Designing a minibinder against a Dhillonvirus VRR-NUC protein

The target is a VRR-NUC domain-containing protein from Dhillonvirus, possibly one domain of the full protein.

Target sequence: MTPEGKIQSHLMKLVKAVGGFCRKVAWEGRAGAPDLIIIINGKIVFVEVKRPGGKPKPHQVREHERMARRGADVRVIDNIADCDLLVAELVA

Starting binder, 93 residues: GEEEEDNKNPVVLILSDGEGESVRLVLYKKKIREVGKANVPGYDDSPKEKQIGLMTEMIMQLEEAIKKVKSPKLKKELKELKAALEAALKIAQ

Computed backbone of the complex, before any changes:
């Protein structure tokens, strides 16, 4: 399992553990869209998972910004601790 | 600019069963016709209002997709996503 896959698996387990919904998704026509849709406590977020220290590439940043202009909450996560922080934020 | 790119390239979410059937959700809020920003519905919405709008649009498209999907696995997943969005809307509203 890749470093990204380990982080993603951890996040998906956390979301399930708190009774949330999480699913891996794909996107058409634009590379760089987020890997996950997460729904917890009346909130919907889209999450891009990167390896530790990884940054979204310029085309990913542009796609994230385009989604945000349409009202999407887009997050980038590259470590286990930030998974915990995100889920804690969403359940609060 | 960014407005022209947004009008030409909708955001399209793909939900797939991994076995050849998929569903497209077209997440597009901005009107094709360019109008003054103050007069565009939803332009000044709060983040919460934008989330409600997005979830409402997704639910509408999922309802139509569920009617058409042949794969039992994909249909179940669409129903689960729709149910999650409906529950989220109830909380958000």
């Amino acid at each position: 399992m890749t470093p990204e896959g380990k982080i993603q698996s951890h996040l998906m387990k956390l979301v399930k553990a708190v009774g949330g919904f999480c699913r891996k998704v794909a996107w058409e026509g634009r590379a760089g869209a987020p890997d996950l849709i997460i729904i917890i406590n009346g909130k919907i977020v889209f999450v891009e998972v990167k390896r530790p220290g990884g940054k979204p590439k310029p085309h990913q940043v542009r796609e994230h910004e385009r989604m945000a202009r349409r009202g999407a909450d887009v997050r980038v996560i590259d470590n286990i601790a930030d998974c915990d922080l995100l889920v804690a934020e969403l359940v609060a | 600019g960014e407005e022209e790119e947004d009008n030409k390239n909708p955001v399209v979410l793909i939900l797939s069963d991994g076995e050849g059937e998929s569903v497209r959700l077209v997440l597009y809020k901005k009107k094709i016709r360019e109008v003054g920003k103050a007069n565009v519905p939803g332009y000044d919405d709060s983040p919460k209002e934008k989330q409600i709008g997005l979830m409402t649009e997704m639910i509408m498209q999922l309802e139509e997709a569920i009617k058409k999907v042949k794969s039992p696995k994909l249909k179940k997943e669409l129903k689960e996503l729709k149910a999650a969005l409906e529950a989220a809307l109830k909380i958000a509203q």

The site spans the target's Val25–Glu28 loop, a helix bearing Arg66, Arg69 and Arg70, and a largely hydrophobic patch around Phe21, Ile39, Gly42, Ile44 and Phe46. All structures and binding outcomes here come from computation, not measurement. Every mutation is in the binder, and each mutant is made from and compared with the baseline, the best design so far.

1. Binder Glu2 and Asp6 form salt bridges to target Arg69, with Asp6 also holding Arg70, while Val12 pairs with target Glu28 and Ala84 meets Phe21. Is combining E2D, D6N, V12T and A84H a good or bad idea? Prediction: a bad idea, as modelled binding drops. Thr12 keeps the pairing and His84 touches more of the target, but Asp2 and Asn6 lose the salt bridges, the likely cost.

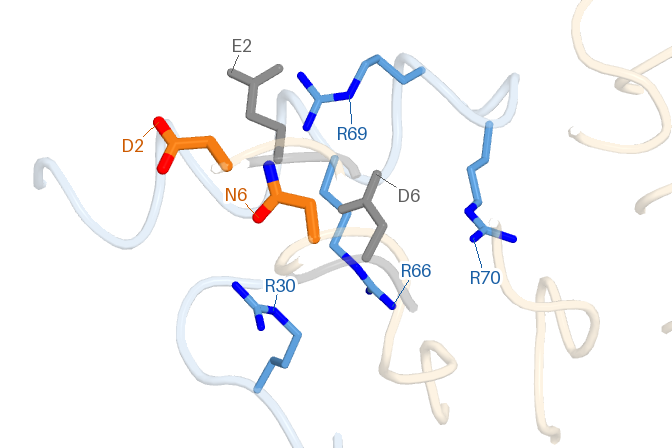
D6N and E2D near target Arg30, Arg66, Arg69 and Arg70, with old side chains gray, new ones orange and target residues blue. Here and below, any dashes link polar atoms that lie close in one sampled model; only those that persist from model to model count as bonds in the text.

2. Binder Glu5 bridges to target Arg30, Lys50 touches Gly71, and Ile91 rests against Asn41 and Gly42. Do E5R, K50N and I91V give a better binder? Prediction: no, a comparable one, so the baseline stays. Asn50 and Val91 keep those contacts. The Arg30 bridge disappears, suggesting it is dispensable.

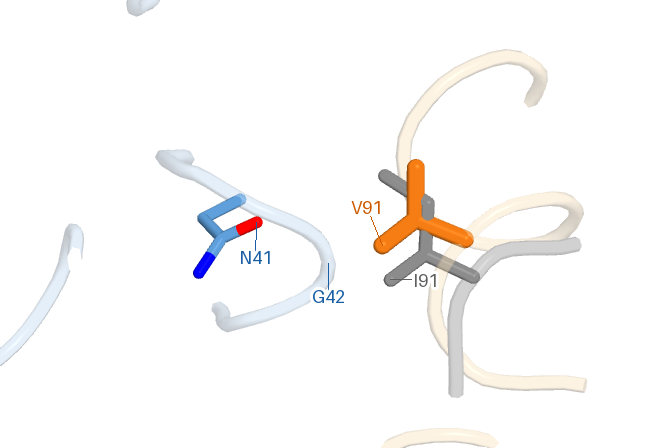
I91V beside target Asn41 and Gly42.

3. Consider E5I, N9R and M58Q, where binder Glu5 bridges to target Arg30, Asn9 hydrogen-bonds to Arg66 through backbone, and Met58 meets Ile44. Do they raise, lower or preserve binding? Prediction: they lower it sharply. No reliable complex emerges, so contacts cannot explain why. A positive charge near target arginines and a polar group facing isoleucine are both suspects.

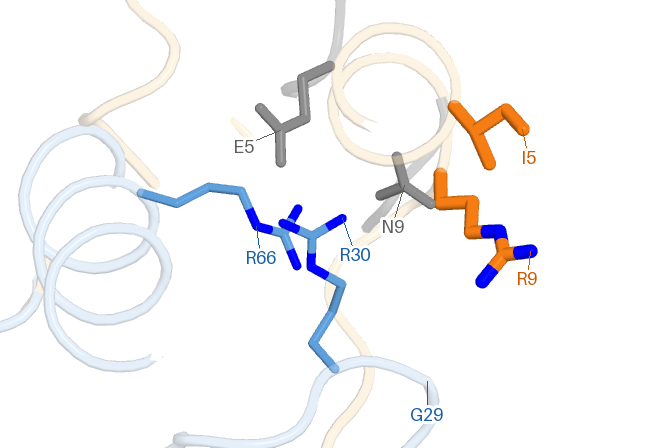
N9R and E5I, laid onto the earlier design's pose, near target Gly29, Arg30 and Arg66.

4. Binder Glu5 and Glu77 bridge to target Arg30 and Arg23, respectively, and Leu85 covers Ile39. Is the E5N, E77D, L85F mutant stronger than the baseline? Prediction: no, far weaker. Both bridges go, and Phe85 spreads onto target Ile44. Binder Asn9 and Val11 lose contact with the arginine-bearing helix, so the larger ring may be shifting the fit.

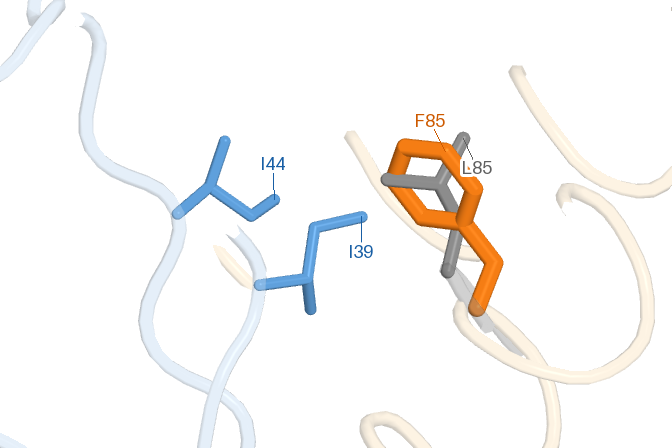
L85F against target Ile39 and Ile44.

5. Binder Val12 pairs with target Glu28, Arg24 forms a salt bridge to it, and Glu80 grazes Phe21. Are V12Y, R24P and E80I a good or bad idea? Prediction: a bad idea, with computed binding down. Tyr12 keeps the pairing and Ile80 settles against Phe21. Pro24, however, gives up the bridge and may distort its strand, since proline lacks a backbone NH.

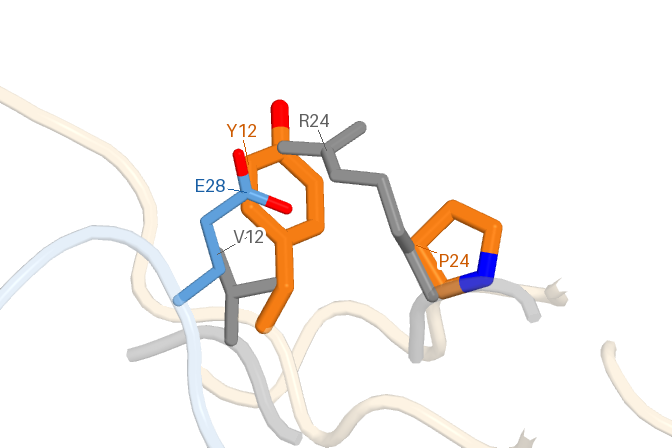
V12Y and R24P near target Glu28.

6. Binder Val11 touches target Trp27, Met67 and Arg70, Glu77 bridges to Arg23, Leu81 meets Phe21, and Ile52 has no regular partner. Do V11A, I52M, E77D and L81M give a better binder? Prediction: yes, and all four enter the baseline. Ala11 retains only Trp27, Asp77 holds the bridge, and Met52 stays off the interface. Met81 extends to target Ile37 and Ile39. Its flexible chain may fill this hydrophobic patch better, though no mutation is tested alone.

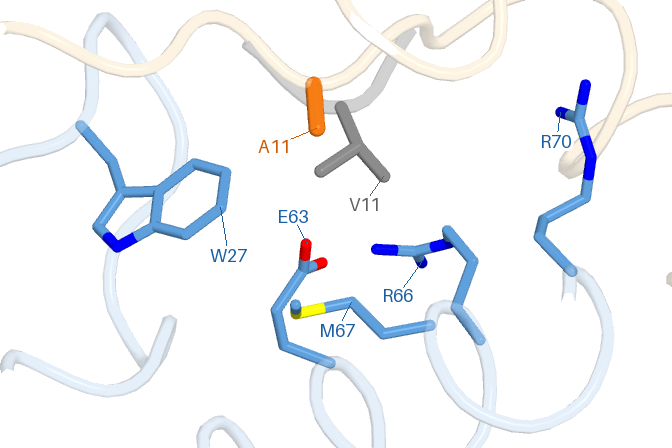
V11A near target Trp27, Glu63, Arg66, Met67 and Arg70.

7. Consider L13F, Y28F, K30Y and E80D. Binder Leu13 lies against target Val25 and Trp27, Tyr28 hydrogen-bonds to Arg70, Lys30 brushes it, and Glu80 meets Phe21. Which way does binding go? Prediction: it falls. Phe13 keeps its partners and Phe28 gains hydrophobic ones, but the hydrogen bond goes and Asp80 draws back from Phe21. Binder Asp6 also trades target Arg69 for other arginines, leaving the cause unclear.

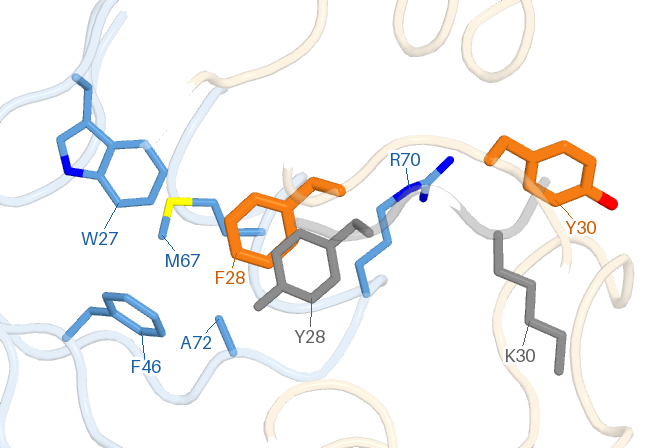
Y28F and K30Y near target Trp27, Phe46, Met67, Arg70 and Ala72.

8. Binder Asp6 engages target Arg69 and Arg70, Lys30 skims Arg70, and Ala88 sits against Gly42. Is the D6R, K30R, A88V mutant stronger? Prediction: no, much weaker. Binder Arg30 gains a hydrogen bond to target Arg70, but Arg6 leaves the interface, plausibly repelled by like charges. Val88 still touches Gly42 and may crowd it.

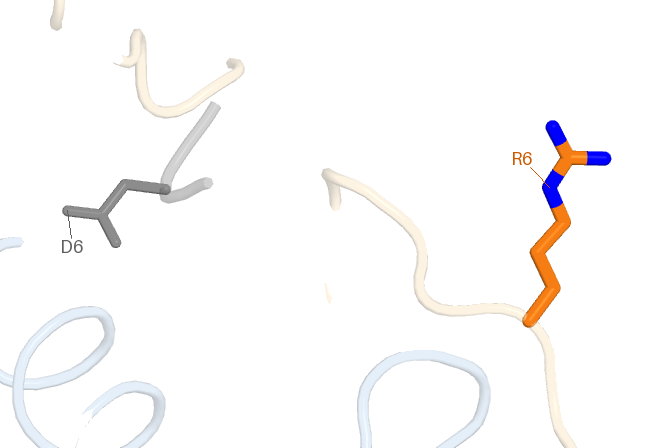
D6R, with the old binder laid onto the new pose and no target residue close enough to draw.

9. Binder Glu5 now has no lasting partner, Leu13 meets target Val25 and Trp27, and Ile91 meets Asn41 and Gly42. Are E5K, L13M and I91K a good or bad idea? Prediction: neither, really, as modelled binding holds steady and the baseline stands. Lys5 remains free, Met13 adds target Phe46, and Lys91 hydrogen-bonds to Asn41. Both interface replacements keep the old contacts, which may explain the tolerance.

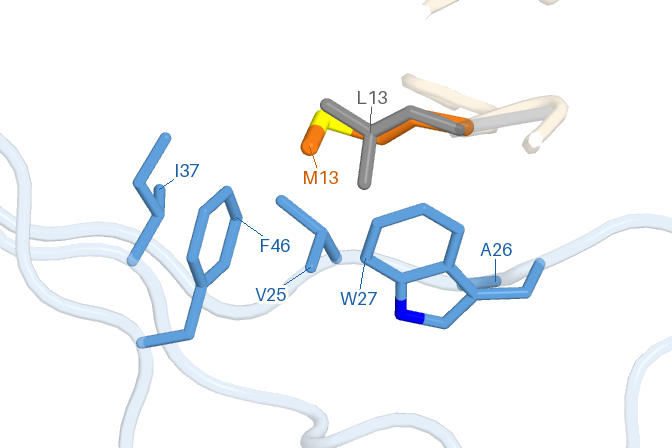
L13M among target Val25, Ala26, Trp27, Ile37 and Phe46.

10. Binder Ile14 pairs with target Ala26 and lies across Trp27 and Glu28, Leu13 meets Val25 and Trp27, Met58 grazes Ile37 and Ile44, and Glu5 is free. Do E5S, L13F, I14V and M58Q give a better binder? Prediction: no, a far worse one. Phe13 adds Ile37, but Val14 retains only Ala26, Gln58 loses touch, and binder Asp6 releases target Arg69. Thinner hydrophobic cover probably contributes.

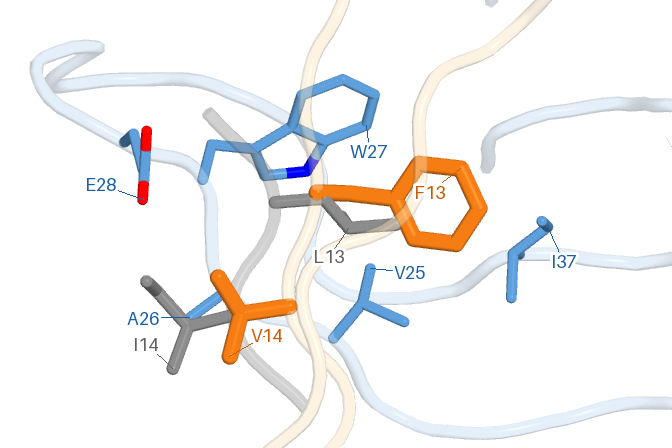
I14V and L13F near target Val25, Ala26, Trp27, Glu28 and Ile37.

11. Consider E5A, D6E, I14W and I91F. Binder Glu5 is free, Asp6 holds target Arg69 and Arg70, Ile14 spans Ala26 to Glu28, and Ile91 meets Asn41 and Gly42. Is binding raised, lowered or preserved? Prediction: lowered. Trp14 adds a hydrogen bond to Glu28, and Phe91 keeps its partners. Glu6 keeps the Arg69 bridge but loses Arg70, so length may matter here alongside charge.

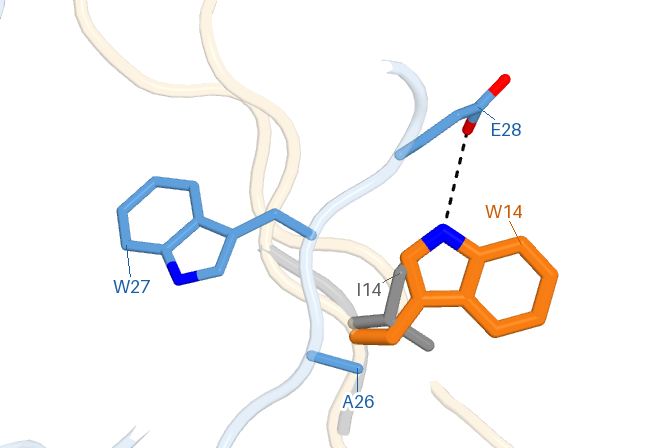
I14W beside target Ala26, Trp27 and Glu28.

12. Binder Asp6 holds target Arg69 and Arg70, Leu13 meets Val25 and Trp27, Asp77 bridges to Arg23, and Ala88 faces Gly42. Is the D6N, L13G, D77E, A88F mutant stronger? Prediction: no, weaker by a wide margin. Glu77 keeps the bridge and Phe88 stays at Gly42, but Asn6 abandons its arginines for target Arg30, and Gly13 loses Trp27. Lost charge and a floppier strand are likely causes.

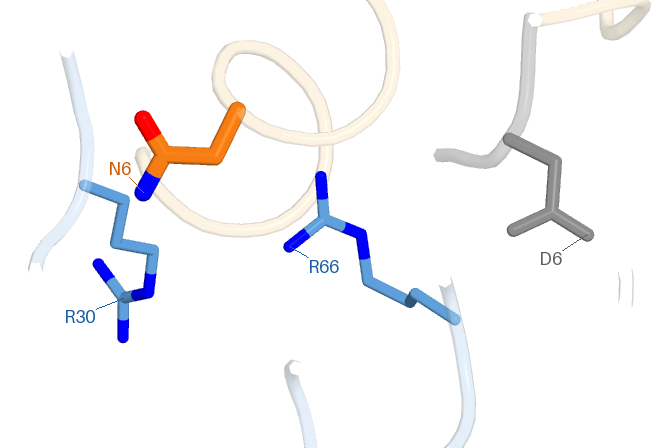
D6N near target Arg30 and Arg66, with the old binder laid onto the new pose.

13. Binder Glu2 and Arg24 bridge to target Arg69 and Glu28, respectively, while Ala88 touches Gly42 and Ala92 just reaches it. Are E2D, R24W, A88I and A92M a good or bad idea? Prediction: a very bad idea for modelled binding. The complex is too uncertain to read contacts from. Disrupted salt bridges or added bulk near Gly42 could be responsible.

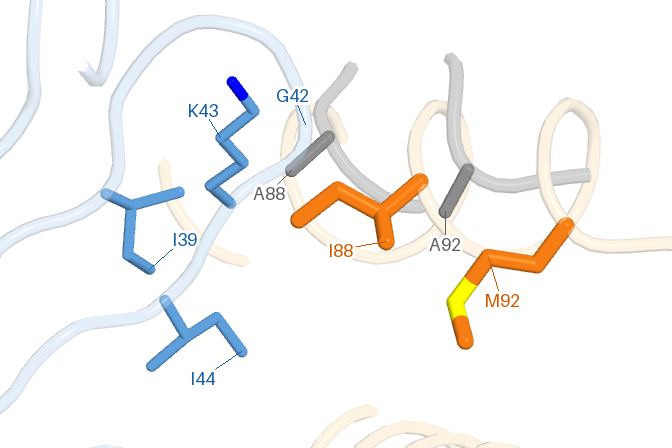
A88I and A92M near target Ile39, Gly42, Lys43 and Ile44.

14. Binder Ala11 touches target Trp27, Val12 pairs with Glu28, and Lys29 has no stable contact. Do A11R, V12E and K29R give a better binder? Prediction: no, about the same, leaving the baseline in place. Arg11 bridges to target Glu63 but approaches Arg30 and Arg66, while Glu12 keeps the pairing beside like-charged Glu28. Attraction and repulsion may cancel. Binder Asp6 moves its bridging to target Arg30 and Arg70.

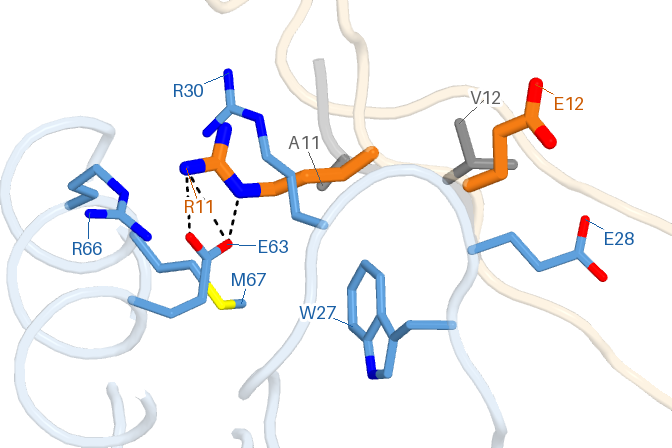
A11R and V12E near target Trp27, Glu28, Arg30, Glu63, Arg66 and Met67.

15. Consider N7D, K29A and Q61L, at binder positions with no consistent target contact. Do they raise, lower or preserve binding? Prediction: they raise it, and all three join the baseline. Asp7 and Leu61 stay off the interface. Ala29 now touches target Arg70, as does binder Ala11, while Asn9 and Leu27 gain backbone hydrogen bonds to it. Less positive charge may let Arg70 settle in, though the credit cannot be divided.

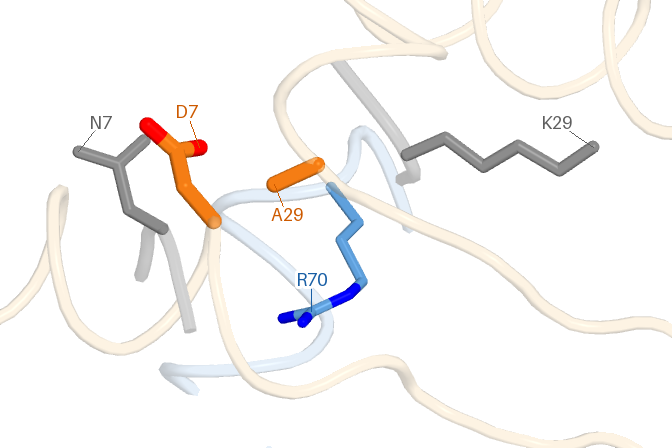
K29A and N7D near target Arg70, with the old binder laid onto the new pose.

16. Binder Glu2 bridges to target Arg69, Ile14 meets Ala26 and Glu28, Met81 touches Phe21, and Leu85 covers Ile39. Is the E2W, I14R, M81F, L85M mutant stronger? Prediction: no, far weaker. Arg14 bridges to Glu28, and Phe81 and Met85 widen their hydrophobic contacts. Yet Trp2 and binder Asp6 both lose their bridges to Arg69, and the hold on Arg70 loosens, which probably outweighs those gains.

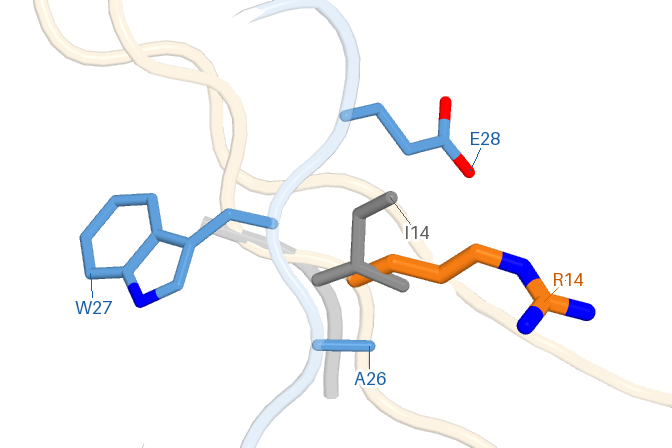
I14R beside target Ala26, Trp27 and Glu28.

The best design overall is mutant 15, predicted to bind better than the start and with a confidently modelled interface. It carries N7D, V11A, K29A, I52M, Q61L, E77D and L81M.

Final sequence: GEEEEDDKNPAVLILSDGEGESVRLVLYAKKIREVGKANVPGYDDSPKEKQMGLMTEMIMLLEEAIKKVKSPKLKKDLKEMKAALEAALKIAQ

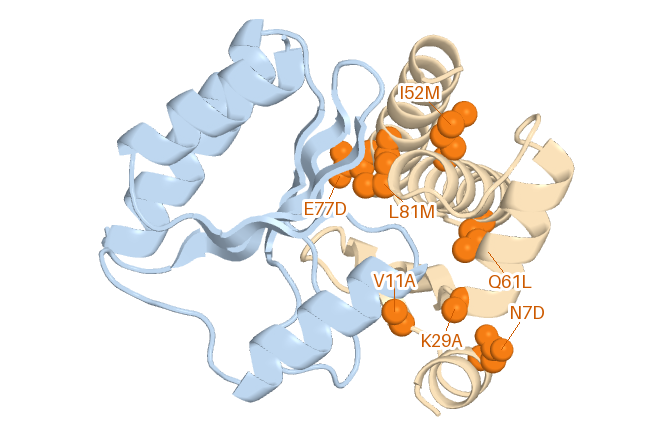
The final complex, with the target pale blue, the binder pale orange and side chains that differ from the start as orange spheres.

What does this target want? Because mutations come in groups, each preference is an inference. The predictions favor acidic binder residues facing the target's arginines: Glu2 at Arg69, Asp6 at Arg69 and Arg70, and Asp77 at Arg23. They favor a small residue at binder position 29, beside target Arg70. Along the target loop, they favor backbone pairing through binder positions 12 and 14, with leucine or methionine at 13, isoleucine at 14, and Arg24 bridging to target Glu28.

Over the hydrophobic patch, the predictions favor binder Leu54, Met55, Met58, Met81 and Leu85, with a small Ala88 against target Gly42. Binder positions 5, 11 and 91 allow some variety. Best avoided, by these predictions, are neutral or positive residues at 6, glycine at 13, loss of arginine at 24, glutamine at 58 and bulk at 88. Extra contacts seldom appear to repay a weakened hold on the target's arginines.